# Nanobody variants against a YgiT-type zinc finger protein

The target, a YgiT-type zinc finger protein from Myxococcota: MAKRARTIRREAERATDKLRQARMKLAALEPGGSPARPIELVSASVIEPHAASMPCAACGGTVRVDTHEARTFGAGDAPKRVRVVHVRCVACGTERDVYFSLDAALPS

The starting binder, a nanobody (VHH): QLQLVESGGGLVQAGGSMRLSCAASRNIIFYTMGWHRQAPGKQRELVAKIHFGDPIYADSVKGRFTISRDNTKNTVYLQMNSLKVEDTAVYYCAAAPGLRPFTYWGQGTQVTVSS

Co-folded model of the target and the binder:
Amino acid sequence: MAKRARTIRREAERATDKLRQARMKLAALEPGGSPARPIELVSASVIEPHAASMPCAACGGTVRVDTHEARTFGAGDAPKRVRVVHVRCVACGTERDVYFSLDAALPS
Amino acid sequence: QLQLVESGGGLVQAGGSMRLSCAASRNIIFYTMGWHRQAPGKQRELVAKIHFGDPIYADSVKGRFTISRDNTKNTVYLQMNSLKVEDTAVYYCAAAPGLRPFTYWGQGTQVTVSS
């Protein structure tokens, strides 16, 4: 009765938390999720629209672009210029950076 | 809301070692995590910070302190070696979303280095 309902609710909450954490872990590993693996684009003008089209890493909801800046990553031998777009979810408030590179136009 | 709890502080002799831990209440993978310290009568100063796998250290601790993180445990560490009396301070864990300024702070843990 009340014991069973409470236990089922606790298990559902734990499963939801696990799912959210798995999504965030995967988002960090996908292209754009870390400075080491930027999304490669050919034009700066599409960076912010692309970031805004990506669903929230935690809940899948809509995000808004807060800031867009260029930063250099990789100390020493191989510095890399990365565009860093800060996004914030309108539904759950989760914030993160999405990483982009314009190096797709450069010879490899 | 992100909650941070430091542990591992205490009394240690100069030249000794100590490891601080910071447990986060939520996933920290998108956060820059940092350690700051405040000695009596001084301003709080950055000791170390880490964004993904890229650490940055204050000059005064380079080569002696190591920051690391375990995202599966939502925990950040500060390994402090070759401790000096000048390292005596309250050490605070801090977190910032992405590359923004630090906005979440722990309560602090006292580290006392005796000569």
């Amino acid at each position: 009765m009340a014991k069973r309902a409470r236990t089922i609710r606790r298990e559902a909450e734990r499963a939801t938390d696990k799912l959210r954490q798995a999504r965030m872990k995967l988002a960090a590993l996908e292209p754009g999720g870390s400075p080491a693996r930027p999304i490669e684009l050919v034009s700066a003008s599409v960076i912010e629209p692309h970031a805004a089209s990506m669903p929230c890493a935690a809940c899948g909801g809509t995000v808004r672009v807060d800031t867009h800046e260029a930063r250099t990553f990789g100390a020493g031998d191989a510095p890399k210029r990365v565009r860093v777009v800060h996004v914030r979810c309108v539904a759950c408030g989760t914030e993160r950076d999405v990483y982009f590179s314009l190096d797709a136009a450069l010879p490899s | 809301q992100l909650q941070l709890v430091e542990s591992g502080g205490g009394l240690v002799q100069a030249g000794g070692s100590m490891r601080l831990s910071c447990a986060a209440s939520r996933n920290i993978i998108f956060y820059t995590m940092g350690w700051h310290r405040q000695a009596p009568g001084k301003q709080r100063e950055l000791v170390a910070k880490i964004h993904f796998g890229d650490p940055i250290y204050a000059d005064s601790v380079k080569g002696r302190f190591t920051i690391s993180r375990d995202n599966t445990k939502n925990t950040v560490y500060l390994q402090m070696n070759s401790l000096k009396v000048e390292d005596t301070a309250v050490y605070y864990c801090a977190a910032a979303p992405g590359l923004r300024p630090f906005t979440y702070w722990g309560q602090g843990t006292q580290v006392t280095v005796s000569s």

The site on the target spans a helix (Asp17 to Ala28), a loop (Gly33 to Ala36) and a strand surface that includes Arg71, Phe73, Val84, His86, Glu95, Arg96, Asp97 and Tyr99. All structures and effects on binding described here are a prediction model's estimates, and none has been measured.

Residues are numbered sequentially along each chain, without an antibody numbering scheme. Every mutation is made in the best binder so far, called the incumbent.

1. What happens when Ile29→Val in CDR1 and His51→Tyr in CDR2 are made together? Predicted affinity decreases sharply, and the starting design remains the incumbent. In that design, Ile29 rests against target Ala28, while His51 touches target Pro35 and hydrogen-bonds to target Tyr99. The variant cannot be placed reliably on the target. Valine may reach less far, or tyrosine may be too large for the histidine's place, but this trial cannot separate the two.

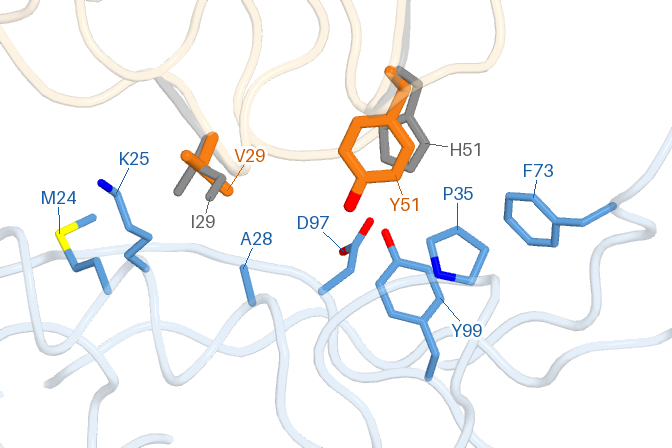
Ile29→Val and His51→Tyr laid onto the incumbent's pose, with old side chains gray, new ones orange and target residues, including Ala28, Pro35 and Tyr99, blue. Dashes in these pictures mark polar contacts in a single prediction; the text counts only contacts that most of the models share.

2. How does Asp54→Tyr in CDR2 fare? It is predicted to improve binding, and the variant becomes the incumbent. Aspartate has no lasting contact with the target, whereas tyrosine lies against target Pro35, Phe73 and Gly74. Binder His51 also trades its contact with target Pro35 for one with Phe73. Proline and phenylalanine rings are good partners for an aromatic side chain, which probably explains the gain.

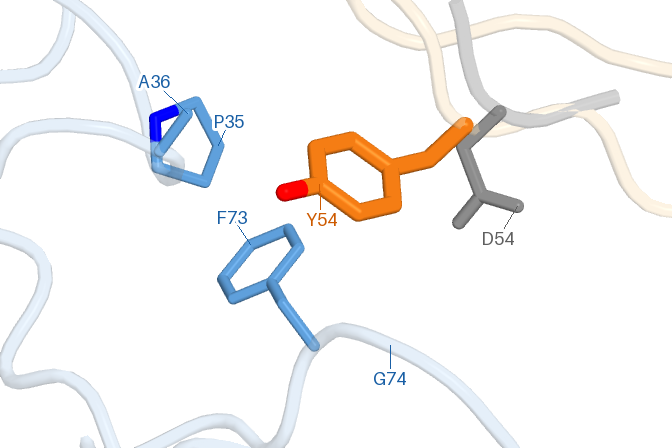
Asp54→Tyr with target Pro35, Ala36, Phe73 and Gly74.

3. What comes of pairing Asn27→Thr with Phe30→Thr in CDR1? Predicted affinity increases, and both mutations are carried forward. Asn27 touches target Met24, while Thr27 sits against target Gln21 and Lys25 and forms a backbone hydrogen bond to Gln21. Phe30 contacts target Met24, Ala57, Thr94 and Arg96, but Thr30 only grazes Met24 and Ala28. Nearby, binder Arg26 gains a salt bridge to target Asp17, and binder Ile29 loses contact with target Met24. The loop may settle better along the helix, though neither mutation can be credited from this pair alone.

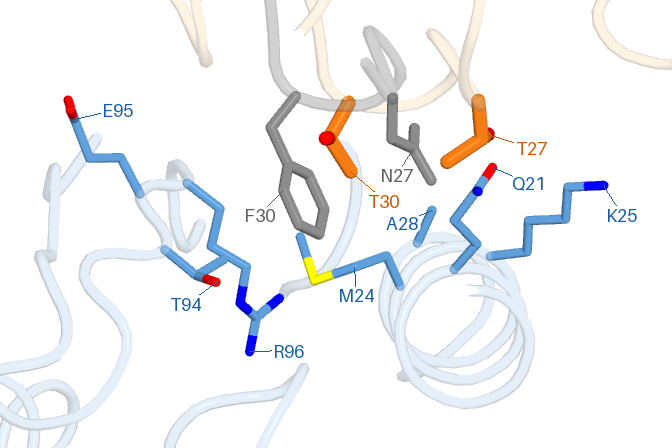
Asn27→Thr and Phe30→Thr with target residues including Gln21, Met24, Lys25, Ala28 and Arg96.

4. What does Gly98→Arg do in CDR3? It is predicted to be severely damaging and is dropped. Glycine only brushes target Asp97. Arginine hydrogen-bonds to target His86, forms a salt bridge with Glu95 and lies against Arg96 and Asp97. Its neighbors pay for this: binder Pro97 loses target Glu95, binder Leu99 loses its backbone hydrogen bond to target Asp97, and binder Arg100 no longer rests on target His86. The long side chain seems to displace the loop around it.

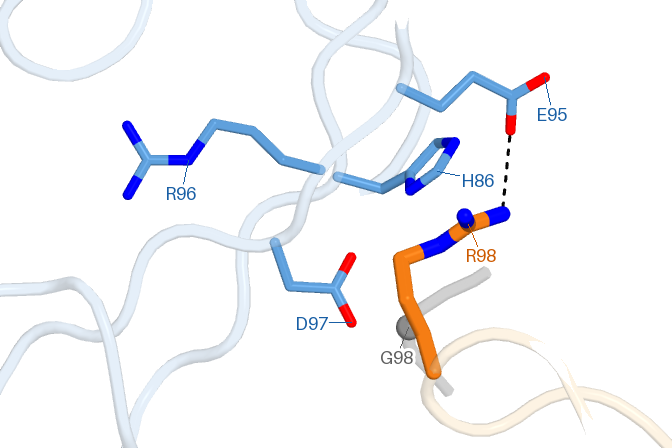
Gly98→Arg with target His86, Glu95, Arg96 and Asp97.

5. How does the design respond to Ile56→Glu in CDR2? The mutation is expected to enhance affinity and joins the incumbent. It exchanges a hydrophobic side chain for an acidic one, but neither touches the target consistently, so the contacts do not explain the gain.

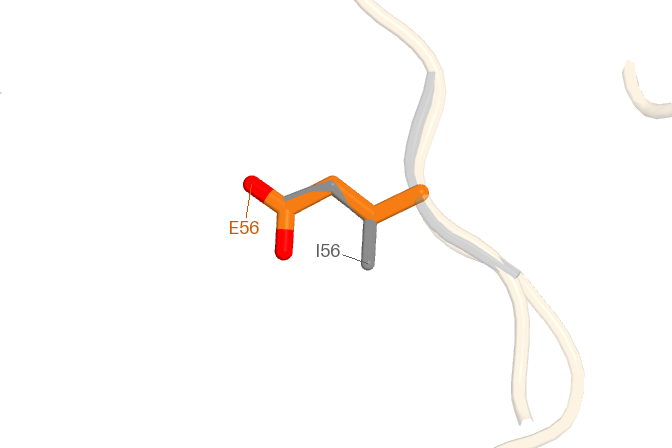
Ile56→Glu, with no target residue close enough to be drawn.

6. What is the effect of Arg100→Leu in CDR3? Predicted affinity falls steeply, so the incumbent stands. Both residues lie against target His86, and leucine removes a positive charge from the vicinity of target Arg88, which would ordinarily seem helpful. Binder Leu99 does lose its contact with target Phe73, hinting at a shift in the loop, but the contacts do not account for so large a drop.

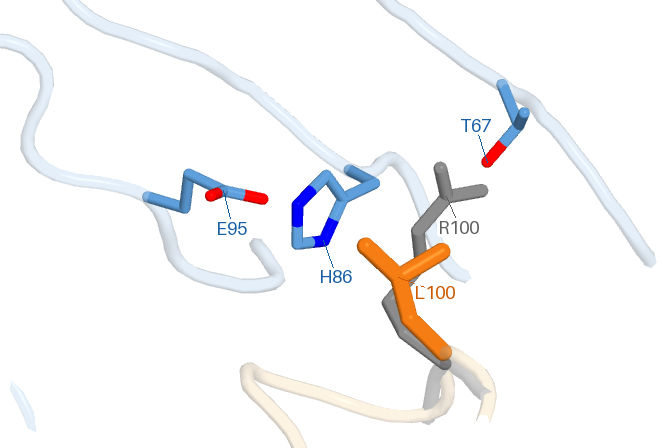
Arg100→Leu with target Thr67, His86 and Glu95.

7. What follows from adding a hydroxyl in CDR3 with Phe102→Tyr? The mutation is predicted to impair binding and is not kept. Neither ring makes a stable contact with the target. The variant does lose two contacts elsewhere, binder Arg26 with target Gln21 and binder Leu99 with target Phe73, so the effect may be indirect, through the way the loops are supported.

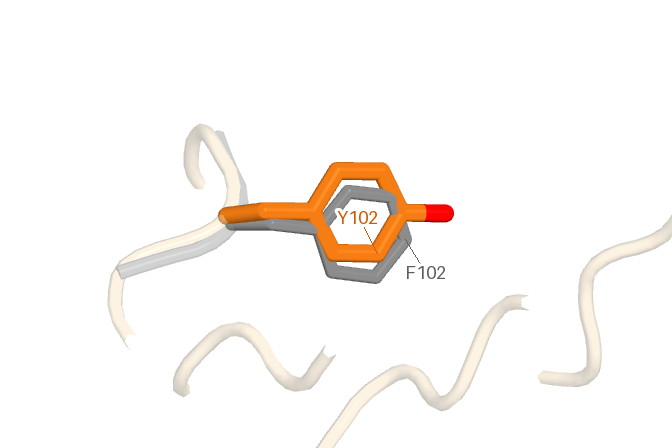
Phe102→Tyr, with no target residue near enough to appear.

8. How does Gly98→Ala in CDR3 compare with the incumbent? It is expected to reduce affinity greatly, and glycine stays. Where glycine just reaches target Asp97, alanine presses against both Arg96 and Asp97. Meanwhile binder Arg26 parts from target Gln21, and binder Leu99 from target Phe73. Since a methyl group and an arginine both do badly here, the loop probably needs glycine's small size or its backbone freedom.

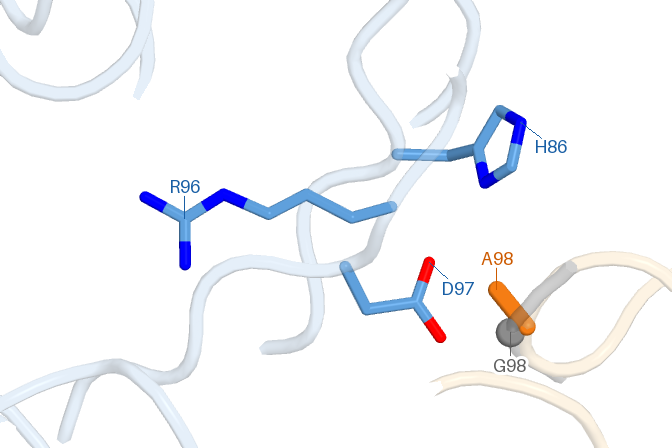
Gly98→Ala with target His86, Arg96 and Asp97.

9. What happens with Tyr54→Ser in CDR2? A large decrease in predicted affinity follows, and the mutation is discarded. Serine holds none of tyrosine's contacts with target Pro35, Phe73 and Gly74, and binder Leu99 also loses target Phe73. Binder His51 gains contacts with target Pro35 and Tyr99, but these apparently cannot replace the missing ring.

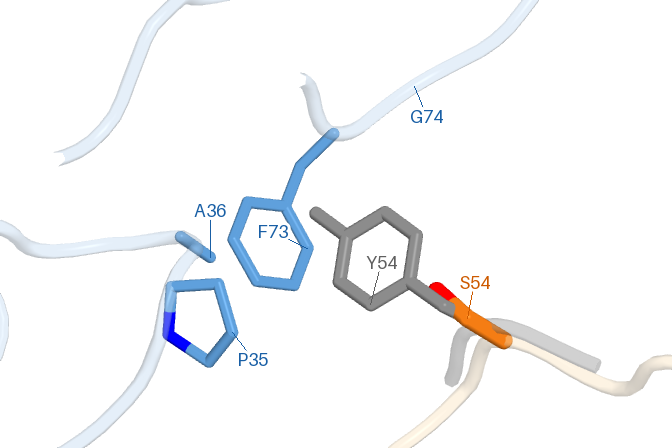
Tyr54→Ser with target Pro35, Ala36, Phe73 and Gly74.

10. What does the reversal Thr27→Asn do in CDR1? Predicted affinity decreases, so threonine is retained. Asparagine preserves the backbone hydrogen bond to target Gln21 and the contact with Lys25, but no longer nestles against Gln21. Threonine's branched side chain may fit this part of the helix more closely, at least in this incumbent.

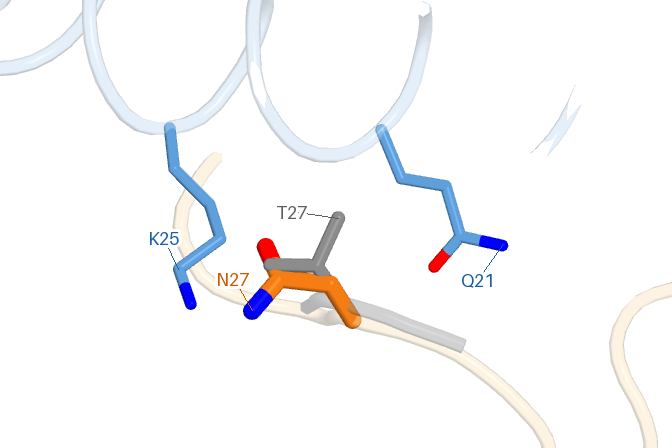
Thr27→Asn with target Gln21 and Lys25.

11. What follows from removing a hydroxyl in CDR2 with Tyr54→Phe? This is expected to reduce affinity, and tyrosine stays. Phenylalanine meets the same target residues, Pro35, Phe73 and Gly74, although binder Arg26 loses its contact with target Gln21. The penalty is smaller than with serine, suggesting that the ring does much of the work. The local contacts do not show what the hydroxyl adds.

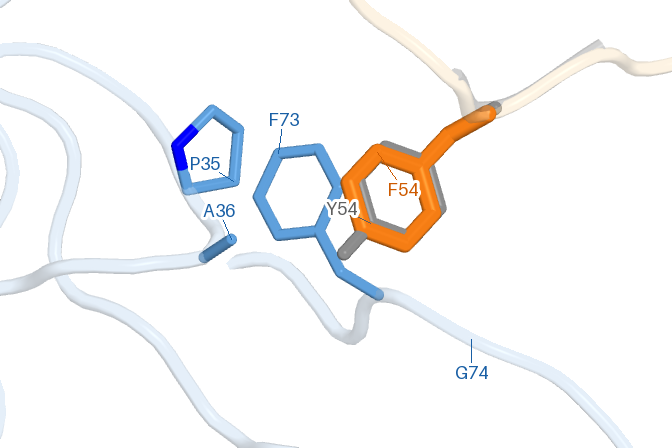
Tyr54→Phe with target Pro35, Ala36, Phe73 and Gly74.

12. How does Phe52→Trp in CDR2 fare? It is predicted to be tolerated, with no clear change, and the incumbent keeps phenylalanine. Phe52 sits among target Ala28, Ser34, Pro35 and Tyr99. Tryptophan keeps the first three, adds target Gly33 and meets Tyr99 through a hydrogen bond, while binder Leu99 loses target Phe73. There seems to be room for a larger aromatic ring, but no net reward.

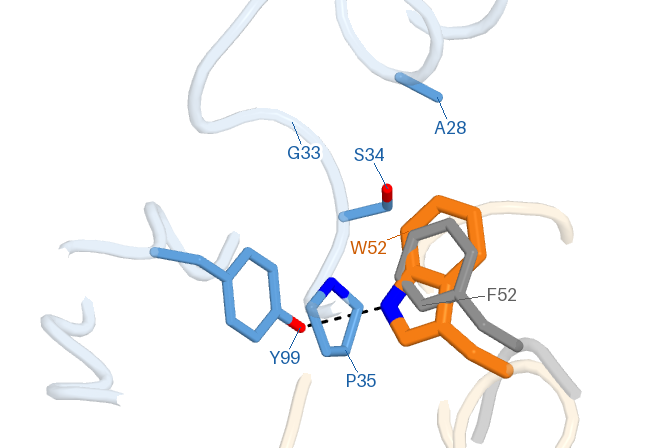
Phe52→Trp with target Ala28, Gly33, Ser34, Pro35 and Tyr99.

13. What comes of Arg100→Ile in CDR3? The mutation is predicted to be advantageous, giving a new incumbent. Isoleucine keeps arginine's contact with target His86 without placing a positive charge near target Arg88. Relief of repulsion cannot be the whole reason, because leucine offers that too and fares far worse. Isoleucine branches closer to the backbone, and that shape may suit the loop better; here binder Leu99 stays in touch with target Phe73.

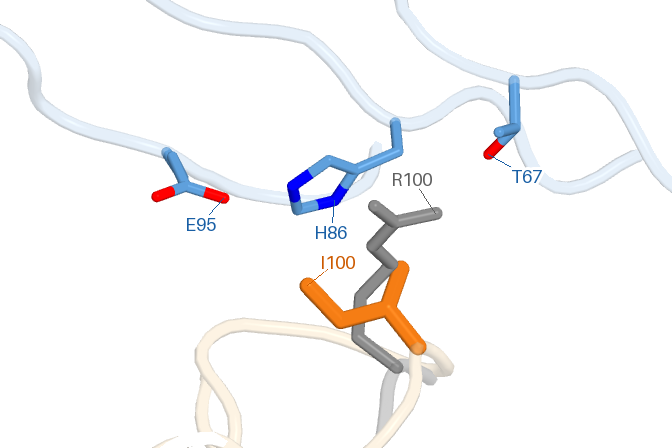
Arg100→Ile with target Thr67, His86 and Glu95.

14. What is the effect of His51→Met in CDR2? It is predicted to impair binding severely, so histidine remains. His51 hydrogen-bonds to target Tyr99, while the methionine variant yields no dependable model of the complex. Methionine is flexible and a poor hydrogen-bond partner, so the position may need a compact polar ring. That reading also fits the variant carrying Tyr51, although it has a second mutation.

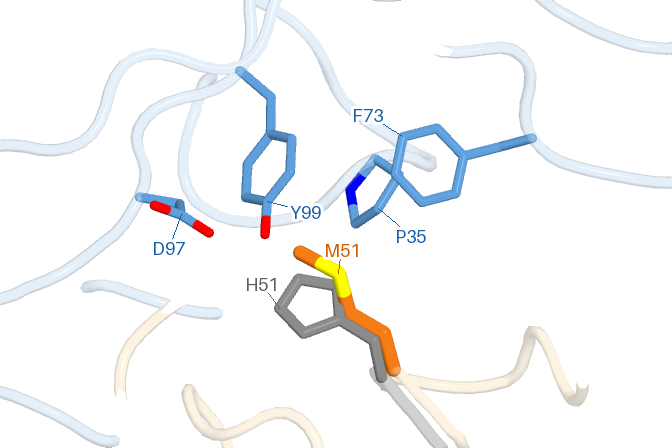
His51→Met with target Pro35, Phe73, Asp97 and Tyr99.

15. How does the design respond to Leu99→Arg in CDR3? Predicted affinity drops sharply, and the incumbent is unchanged. Leucine lies against target Arg71, Phe73 and Val84 and makes a backbone hydrogen bond to target Asp97. With arginine, the binder's placement becomes uncertain. A positive charge is probably unwelcome on a largely hydrophobic patch bordered by the target's own Arg71.

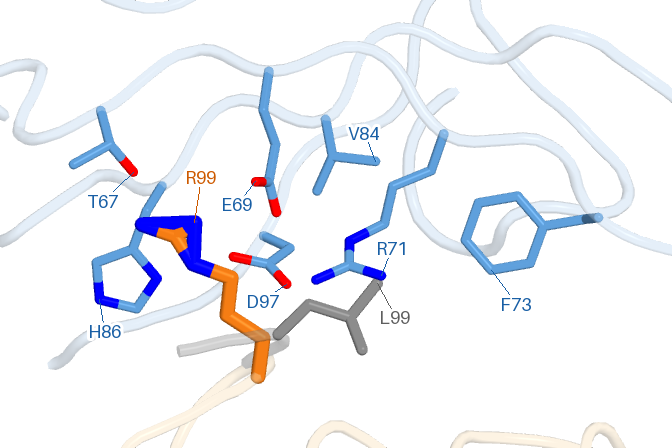
Leu99→Arg with target residues including Arg71, Phe73, Val84 and Asp97.

16. What does Thr27→Asn do in CDR1 now that the binder carries Ile100? Predicted affinity is about the same, and threonine is kept. As in trial 10, asparagine retains the backbone hydrogen bond to target Gln21 and the contact with Lys25, while giving up the close fit against Gln21. The contacts do not explain the different outcomes, so threonine's advantage appears modest or dependent on the rest of the binder.

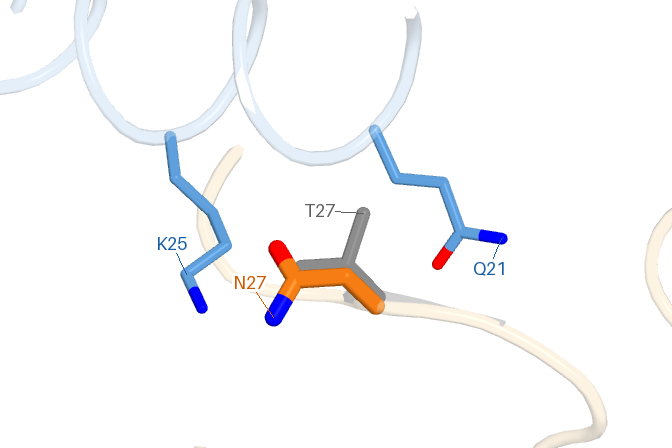
Thr27→Asn beside target Gln21 and Lys25.

17. How does Tyr54→Asn in CDR2 compare with the incumbent? It is expected to be very damaging to binding and is set aside. Tyrosine covers target Pro35, Phe73 and Gly74, whereas no trustworthy arrangement emerges for the asparagine variant. Together with aspartate and serine, this suggests that short polar side chains cannot stand in for an aromatic ring here.

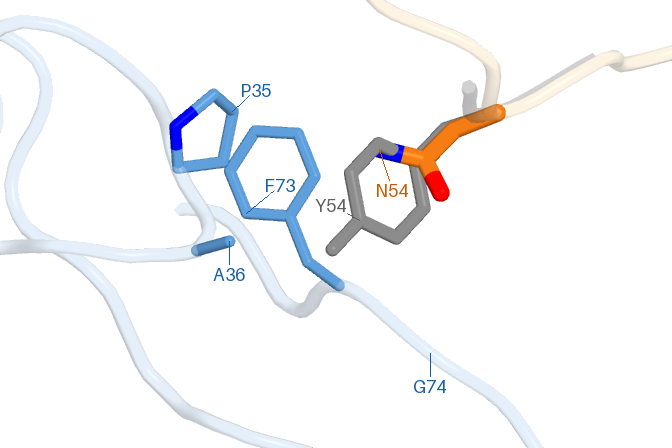
Tyr54→Asn laid onto the incumbent's pose, with target Pro35, Ala36, Phe73 and Gly74.

18. What happens with Phe52→Ile in CDR2? Predicted affinity decreases greatly, and phenylalanine stays. Of its contacts with target Ala28, Ser34, Pro35 and Tyr99, isoleucine keeps only Ser34. Since tryptophan is tolerated, the position seems to need a broad, flat ring to span these residues, and hydrophobicity alone is not enough.

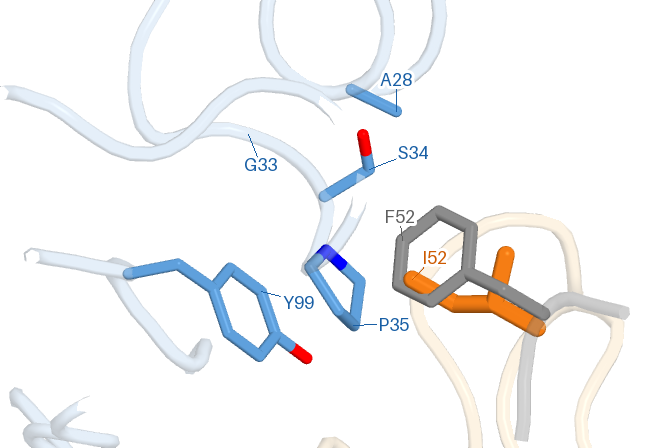
Phe52→Ile with target Ala28, Gly33, Ser34, Pro35 and Tyr99.

The best design overall is the incumbent from trial 13, which is predicted to bind far better than the start. It carries Asn27→Thr, Phe30→Thr, Asp54→Tyr, Ile56→Glu and Arg100→Ile.

Its sequence: QLQLVESGGGLVQAGGSMRLSCAASRTIITYTMGWHRQAPGKQRELVAKIHFGYPEYADSVKGRFTISRDNTKNTVYLQMNSLKVEDTAVYYCAAAPGLIPFTYWGQGTQVTVSS

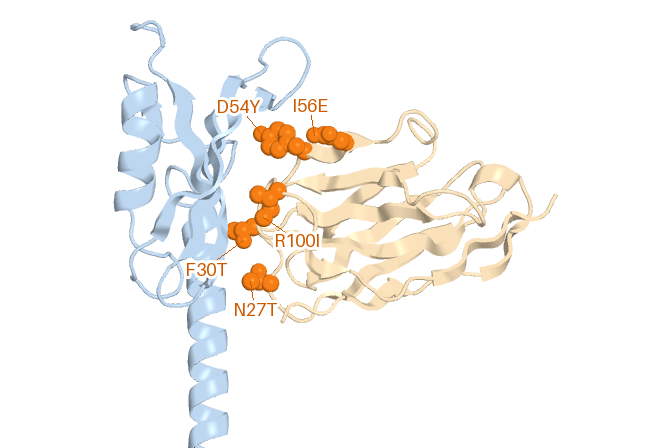
The whole final complex, with the target pale blue, the binder pale orange and the side chains that differ from the start as orange spheres.

Along the target helix, the predictions favor a CDR1 with threonines at 27 and 30, taken as a pair. In that arrangement, binder Arg26 forms a salt bridge with target Asp17, and binder Ile29 rests against target Lys25 and Ala28. Away from direct contact, they prefer glutamate to isoleucine at binder position 56 and phenylalanine to tyrosine at 102.

In CDR2, they favor aromatic rings around target Pro35: phenylalanine or tryptophan at 52, and tyrosine ahead of phenylalanine at 54. Histidine at 51 supplies the hydrogen bond to target Tyr99. In CDR3, they favor glycine at 98, leucine at 99 against target Arg71, Phe73 and Val84, and isoleucine at 100 against target His86.

The choices to avoid in the binder, according to the predictions, are methionine at 51, isoleucine at 52, short polar residues at 54, an added side chain at 98, arginine at 99 and leucine at 100.